The target is the Stage 0 sporulation protein A homolog from Eubacteriales.

Target sequence: MLTIGICDDRPLPRQLLEAFIHLYEEEKDLLFDIHQFGSGEELLEEVNQRGMIFDLLFLDNSMKKLTGLETAKQIRQSASMSVCSIVFVTSADDHDQFRQVQPLHVVCKPGTKEIMDVILERVLVKKGLWSA

Starting nanobody, numbered sequentially along the chain: QVQLVESGGGLVQAGGSLRLSCAASGSTSSISVMGWYRQAPGKQRDFLAVISDKGSTYYADSVKGRFTISRDNAKNTAYLQMNSLKVEDTAVYYCAAYTIYSGFEPYWGQGTQVTVSS

The two are predicted to dock like this:
């Protein structure tokens, strides 16, 4: 079972992204453990103080306090999170800045359900949870 | 471009039922997901339900078992059947459509008012 985090300071984008993941669960008859965070600080508290481990993180970069990139840099400092797949959802044109945190993918807005499904499949394969 | 028109809202007594409709027009063949949201006065817009073009559905816990989303692809229309309505279901209900091109930013309808009286 994948543990997935969604981090965006806007509620509707978080709800939409989670809804798309749930549609994938229904389509593939899978069950995921999905968590939403309204800030990078909230996500970091769960990782650093409560020891939460995520298999996949969706990070919006344009958050008001910590950016997604700043949040990801701190995530990569945690040994337990070194293998976490990170996906940025951003409108930025220069994706090179994100390479320093070794993301699985950078989704240029607008992203799509089709791209989401590919990302979920990649993570399932990586974790050995994919079943043909 | 996609345009959405909601209908079927109104006044209903608690325990009653309403069926909302959302007719899509324009570039409708690109619509992959349709959904329903609501916004009560002074509150943020809340997720209710989504349905894919393959018929898969997902519901918010607050409405699961009471609300049913359905879709007629030939008519490009989504429906929300609302049963066992409560006063706290009073809100403006919005239809959303997500295309293969729009991504996570949906097209929104103008909304339809649902008022549940005790």
């Amino acid at each position: 079972m994948l543990t997935i985090g969604i981090c965006d300071d806007r509620p509707l984008p978080r709800q939409l992204l989670e809804a798309f993941i749930h549609l994938y669960e229904e389509e593939k008859d899978l069950l995921f453990d999905i968590h939403q965070f309204g800030s990078g600080e909230e996500l970091l508290e769960e990782v650093n103080q409560r020891g939460m481990i995520f298999d996949l993180l969706f990070l919006d970069n344009s958050m008001k306090k910590l950016t997604g990139l700043e949040t990801a840099k701190q995530i990569r400092q945690s040994a337990s999170m070194s293998v976490c797949s990170i996906v940025f959802v951003t409108s930025a044109d220069d994706h090179d800045q994100f390479r320093q945190v070794q993301p699985l993918h950078v989704v240029c807005k607008p992203g799509t359900k089709e791209i989401m499904d590919v990302i979920l499949e990649r993570v399932l394969v990586k974790k050995g949870l994919w079943s043909a | 471009q996609v345009q959405l028109v909601e209908s079927g809202g109104g006044l209903v007594q608690a325990g009653g039922s309403l069926r909302l409709s959302c007719a899509a027009s324009g570039s409708t063949s690109s619509i992959s997901v349709m959904g329903w949201y609501r916004q009560a006065p002074g509150k943020q817009r809340d997720f209710l339900a989504v349905i894919s073009d393959k018929g898969s559905t997902y519901y918010a816990d607050s409405v699961k078992g009471r609300f049913t989303i359905s879709r007629d692809n030939a008519k490009n229309t989504a429906y929300l059947q609302m049963n066992s309505l409560k006063v706290e279901d009073t809100a403006v209900y919005y239809c959303a459509a997500y295309t293969i091109y729009s991504g996570f930013e949906p097209y929104w309808g103008q909304g339809t008012q649902v008022t549940v009286s005790s």

Nothing here has been assayed: all structures and effects on binding are a model's predictions.

The replacement Y58M, in the nanobody's CDR2, is a predicted loss for binding. The tyrosine lies against the target's H22 and hydrogen-bonds to it. Methionine reaches target residues A19 and H22 but cannot make that bond, and a backbone hydrogen bond from nanobody F47 to target Q15 also disappears. A flexible chain may be a poor substitute for a ring here.

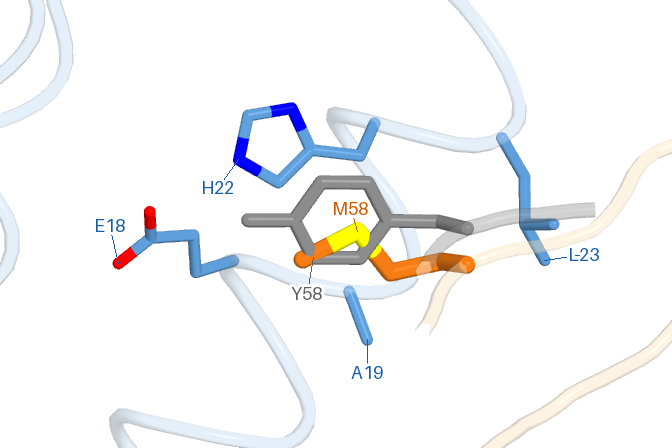
Y58M near target A19 and H22, with the old side chain in gray, the new one in orange and target residues in blue. Only one of the repeated predictions is pictured each time, with dashes for its possible hydrogen bonds; the text goes by what most predictions agree on, which may be fewer bonds.

If Y101A is introduced in CDR3, the predicted verdict is no change. Tyrosine and alanine both only graze the target's P110, so the ring seems to contribute little. The starting design remains the best so far.

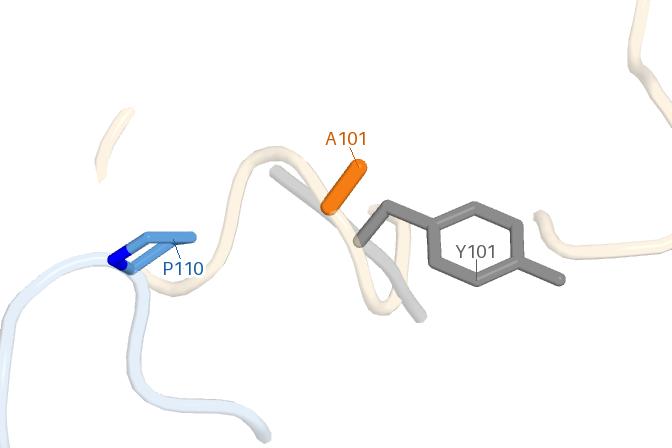
Y101A beside target P110.

F104W, also in CDR3, has no computed effect on binding. The phenylalanine sits in a largely hydrophobic pocket formed by target L17, F20, V89, G111 and M116, with a backbone hydrogen bond to G111. Tryptophan keeps all this, reaches target V107 and T112, and hydrogen-bonds to the T112 backbone. The extra contacts bring no advantage, and the mutant is set aside.

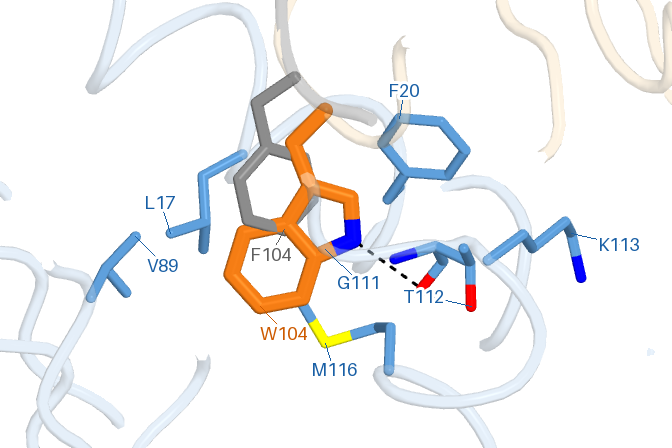
F104W among target L17, F20, V89, G111, T112 and M116.

In terms of predicted binding, S56A in CDR2 is an improvement over the best design so far. Serine touches only the target's E27, whereas alanine rests against L23, E26 and E27. A methyl group plausibly suits the leucine and the nonpolar stems of the glutamates better than a hydroxyl does. Elsewhere, nanobody S32 gains a hydrogen bond to target E114 and nanobody K54 meets target E27, although the F47 bond to target Q15 is lost. S56A is carried forward.

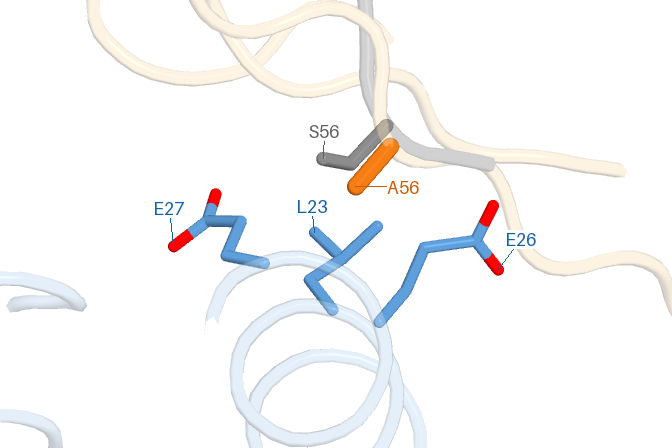
S56A against target L23, E26 and E27.

With Y98F in CDR3, the modelled complex holds together as before. Either ring lies against the target's L16 and F20, so the hydroxyl appears dispensable. Y98 stays in the best design so far.

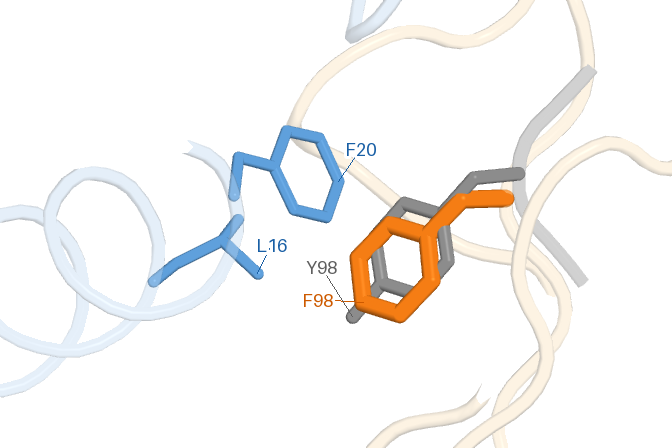
Y98F next to target L16 and F20.

The double mutant Y101A with F104Q is predicted to enhance affinity. Position 101 just brushes the target's T112 before and after. Glutamine 104, however, gives up the hydrophobic pocket and the backbone bond to target G111, keeping only a glancing contact with P110, and the pose shifts.

Lost contacts do not explain a gain, though the loop may settle more comfortably outside the pocket. Y101A alone was neutral in an earlier background, which hints at F104Q, but neither is isolated in this one. Both are carried forward.

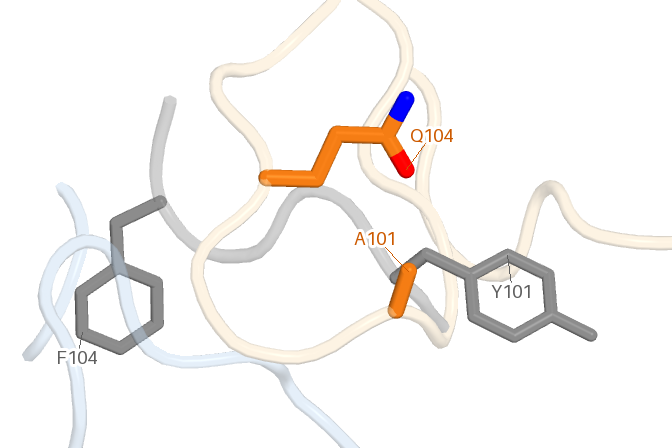
F104Q and Y101A, with the old binder laid onto the new pose and no target residue close enough to be drawn.

S102F in CDR3 is a large predicted loss for binding. The serine skims target C108, T112 and I115. Phenylalanine instead enters much the same pocket that F104 left, contacting target L17, V89, V107 and M116 and forming a backbone bond with G111. The pose shifts, and nanobody K54 and E105 lose their contacts with target E27 and P110. Filling this pocket may cost more in overall fit than it returns, and S102 stays.

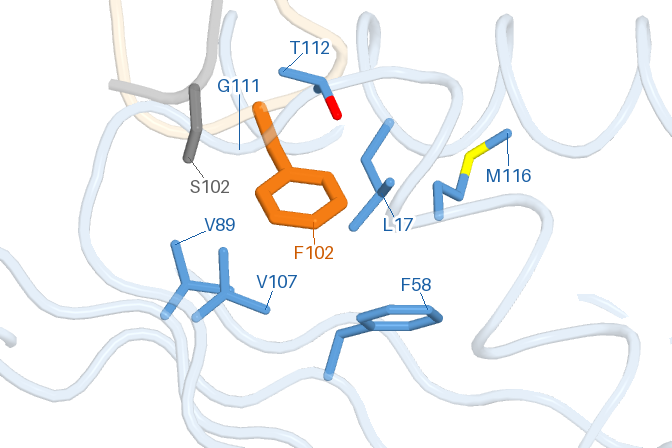
S102F near target L17, V89, V107, G111 and M116, with the old binder laid onto the new pose.

If V33E is introduced in CDR1, the computed verdict is severe impairment. Valine nestles against the target's F20, L23 and K113. Glutamate keeps F20 and K113 but loses L23, as does nanobody A56. Despite the nearby lysine, a charge is probably unwelcome on this hydrophobic patch.

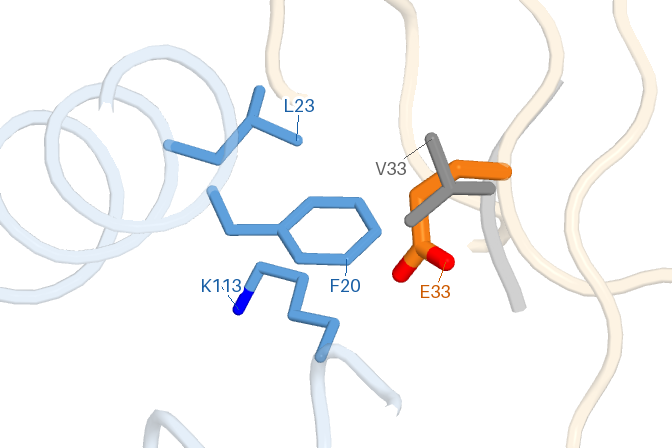
V33E facing target F20, L23 and K113.

Y58W has no predicted effect on binding. In the best design so far, Y58 covers target A19 and H22 without its original hydrogen bond, and tryptophan covers the same pair. A broad aromatic face may be what counts, and the tyrosine is retained.

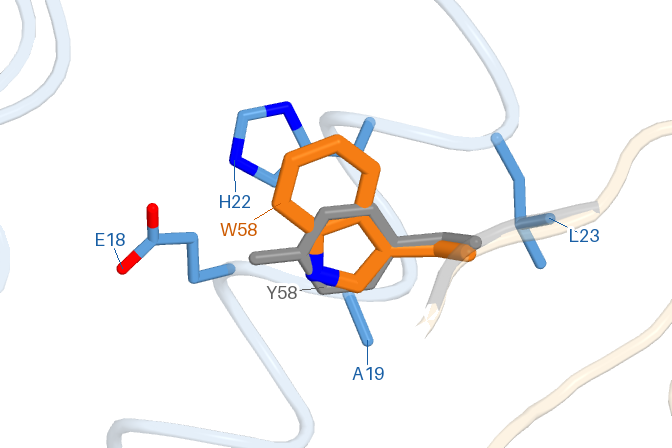
Y58W over target A19 and H22.

Y98F, now made alongside S56A, Y101A and F104Q, is a step forward in predicted binding. The ring still contacts target L16 and F20, while nanobody E105 leaves target P110. Both things also happened when this replacement was neutral, so the contacts do not explain the difference. Perhaps the rearranged CDR3 makes a purely nonpolar ring more suitable. F98 joins the best design so far.

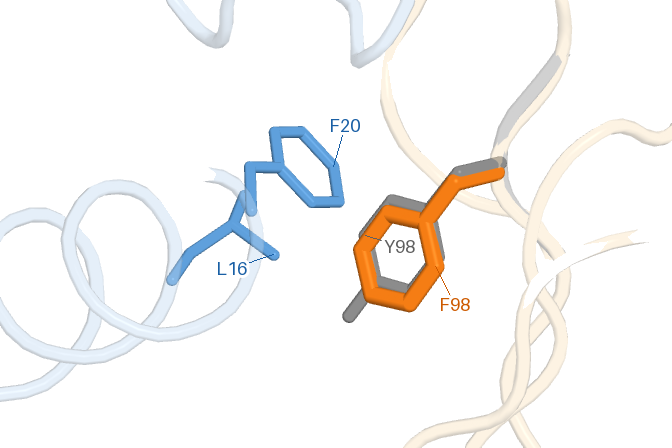
Y98F against target L16 and F20.

With S102T, the complex is expected to be as stable as before. Threonine turns the serine's fleeting contacts into a firmer one with the target's I115. The extra methyl seems to fit without adding anything, so serine is kept.

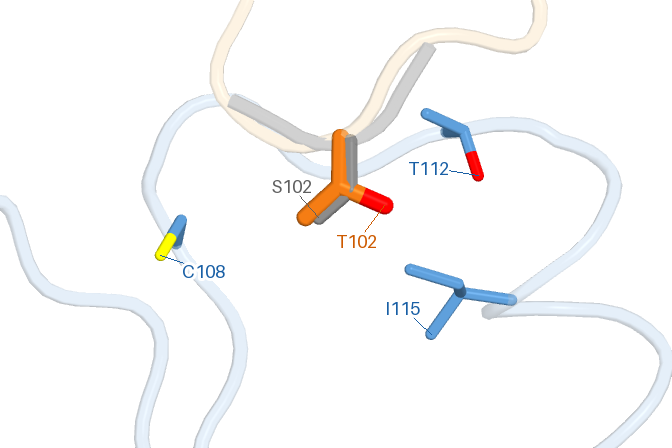
S102T near target C108, T112 and I115.

The double mutant F98Y with S102D is affinity-neutral in the model. The restored tyrosine contacts target L16 and F20 as phenylalanine does, and the aspartate rests against target I115. The two effects could offset each other, or the preference for F98 may depend on its surroundings. Neither replacement is adopted.

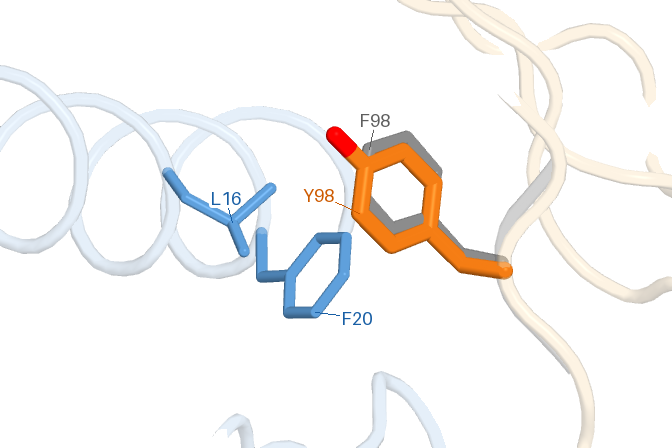
F98Y beside target L16 and F20.

Y58Q is a large loss for predicted binding. Glutamine still reaches target A19 and H22, and nanobody T57 even gains a backbone hydrogen bond to target E26. Since tryptophan is tolerated here and methionine is not, the likely problem is the missing flat aromatic surface against the histidine.

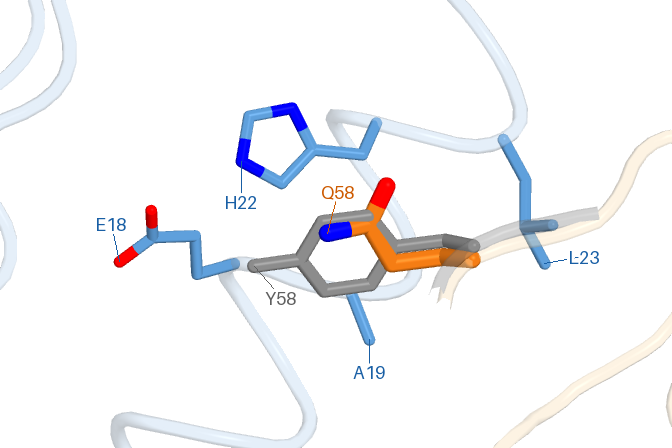
Y58Q at target A19 and H22.

If Y58L and G103N are introduced together, the predicted verdict is a sharp decline. Beforehand, Y58 covers target A19 and H22, and G103 in CDR3 lightly touches target C108, K109 and P110. The mutant cannot be placed reliably on the target, so its contacts are unknown. Losing the ring fits the other results at 58, but the blame cannot be assigned to either replacement.

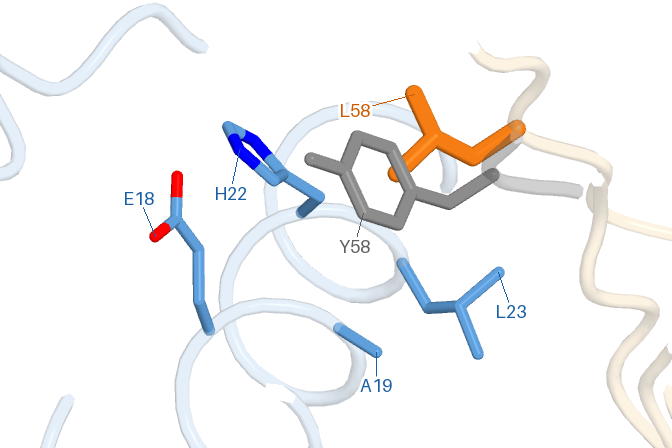
Y58L with target E18, A19, H22 and L23.

S52D in CDR2 combined with P106A in CDR3 greatly weakens modelled binding. S52 hydrogen-bonds to the target's E27, whereas aspartate puts a negative charge beside that glutamate, and nanobody A56 loses its E27 contact too. At 106, a faint contact with target P110 disappears. Nanobody Y58 regains its bond to target H22, to no avail. Repulsion is a plausible cause, but losing the proline's rigidity could also matter.

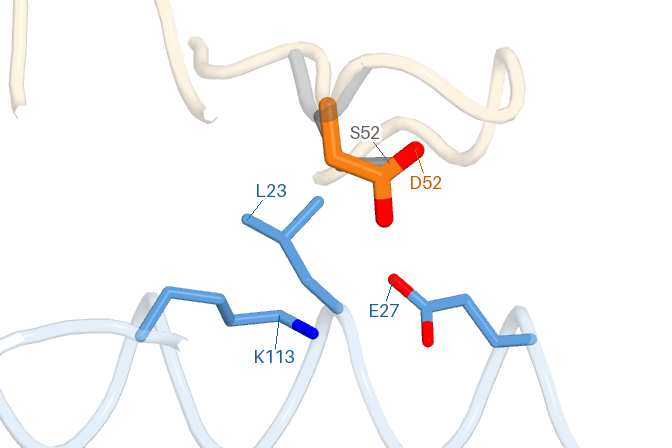
S52D near target L23, E27 and K113.

In predicted binding, V33I is a long step backward from the best design so far. Isoleucine touches the same target residues as valine, F20, L23 and K113, so the contacts offer no explanation. Taken with V33E, it suggests a snug site where even one more carbon is too much.

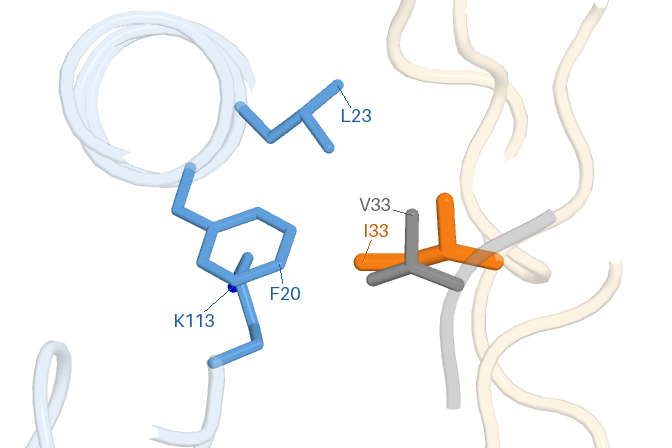
V33I against target F20, L23 and K113.

Owing to G103Y, the modelled complex weakens greatly. Like glycine, the tyrosine makes only marginal contact with target C108, K109 and P110, so its bulk finds nothing to grip. The loop may need glycine's backbone freedom, which would also fit the result with G103N.

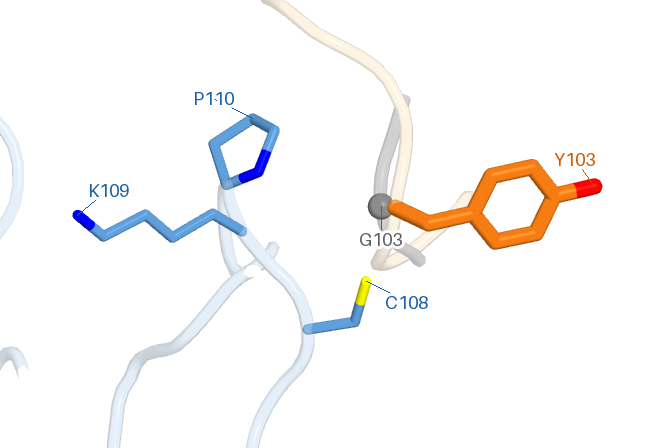
G103Y beside target C108, K109 and P110.

The S102M mutant is predicted to reduce affinity. Methionine replaces the serine's light contacts with packing against target I115, as threonine and aspartate do without penalty. Given the result with phenylalanine, size is the likely issue, and serine stays.

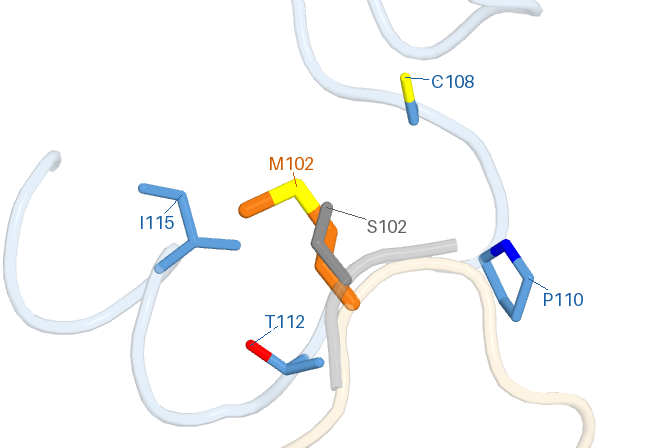
S102M near target C108, P110, T112 and I115.

The best design overall carries S56A, Y98F, Y101A and F104Q. It is predicted to bind far better than the starting nanobody, with a confidently modelled interface.

Final sequence: QVQLVESGGGLVQAGGSLRLSCAASGSTSSISVMGWYRQAPGKQRDFLAVISDKGATYYADSVKGRFTISRDNAKNTAYLQMNSLKVEDTAVYYCAAFTIASGQEPYWGQGTQVTVSS

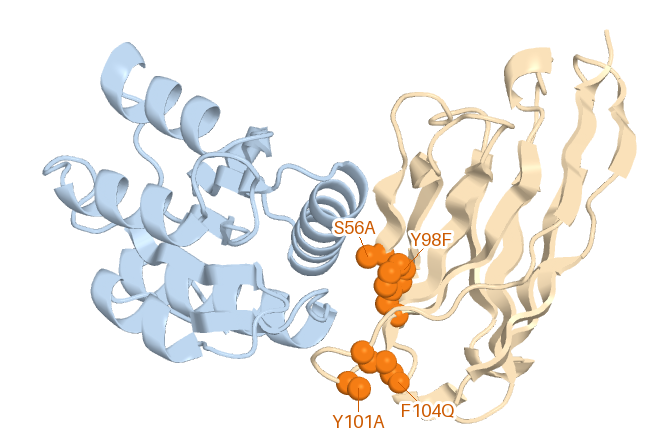
The final complex, with the target in pale blue, the nanobody in pale orange and the side chains that differ from the start as orange spheres.

The predictions favor a binder that covers the target's helical face from L12 to E27 with closely fitted side chains. On the hydrophobic part, they favor valine at nanobody position 33 against target F20 and L23, and an aromatic ring at 98, here phenylalanine, against L16 and F20. Position 58 does best with tyrosine or tryptophan over target A19 and H22. Nanobody Y37, F47 and V50, never varied, add contacts with target L12, A19 and L23.

At the acidic edges, the favored design has alanine at 56 against target E26 and E27, with hydrogen bonds from nanobody S52 to target E27 and from nanobody S32 to target E114. In CDR3, the predictions favor a small residue at 102, glycine at 103, and the A101 and Q104 pair that leaves the pocket around target L17, V89 and M116 unfilled.

They argue against charge or extra bulk at 33, a nonaromatic residue at 58, large side chains at 102 or 103, and probably an acid facing target E27. On this target, more contacts alone do not mean better predicted binding.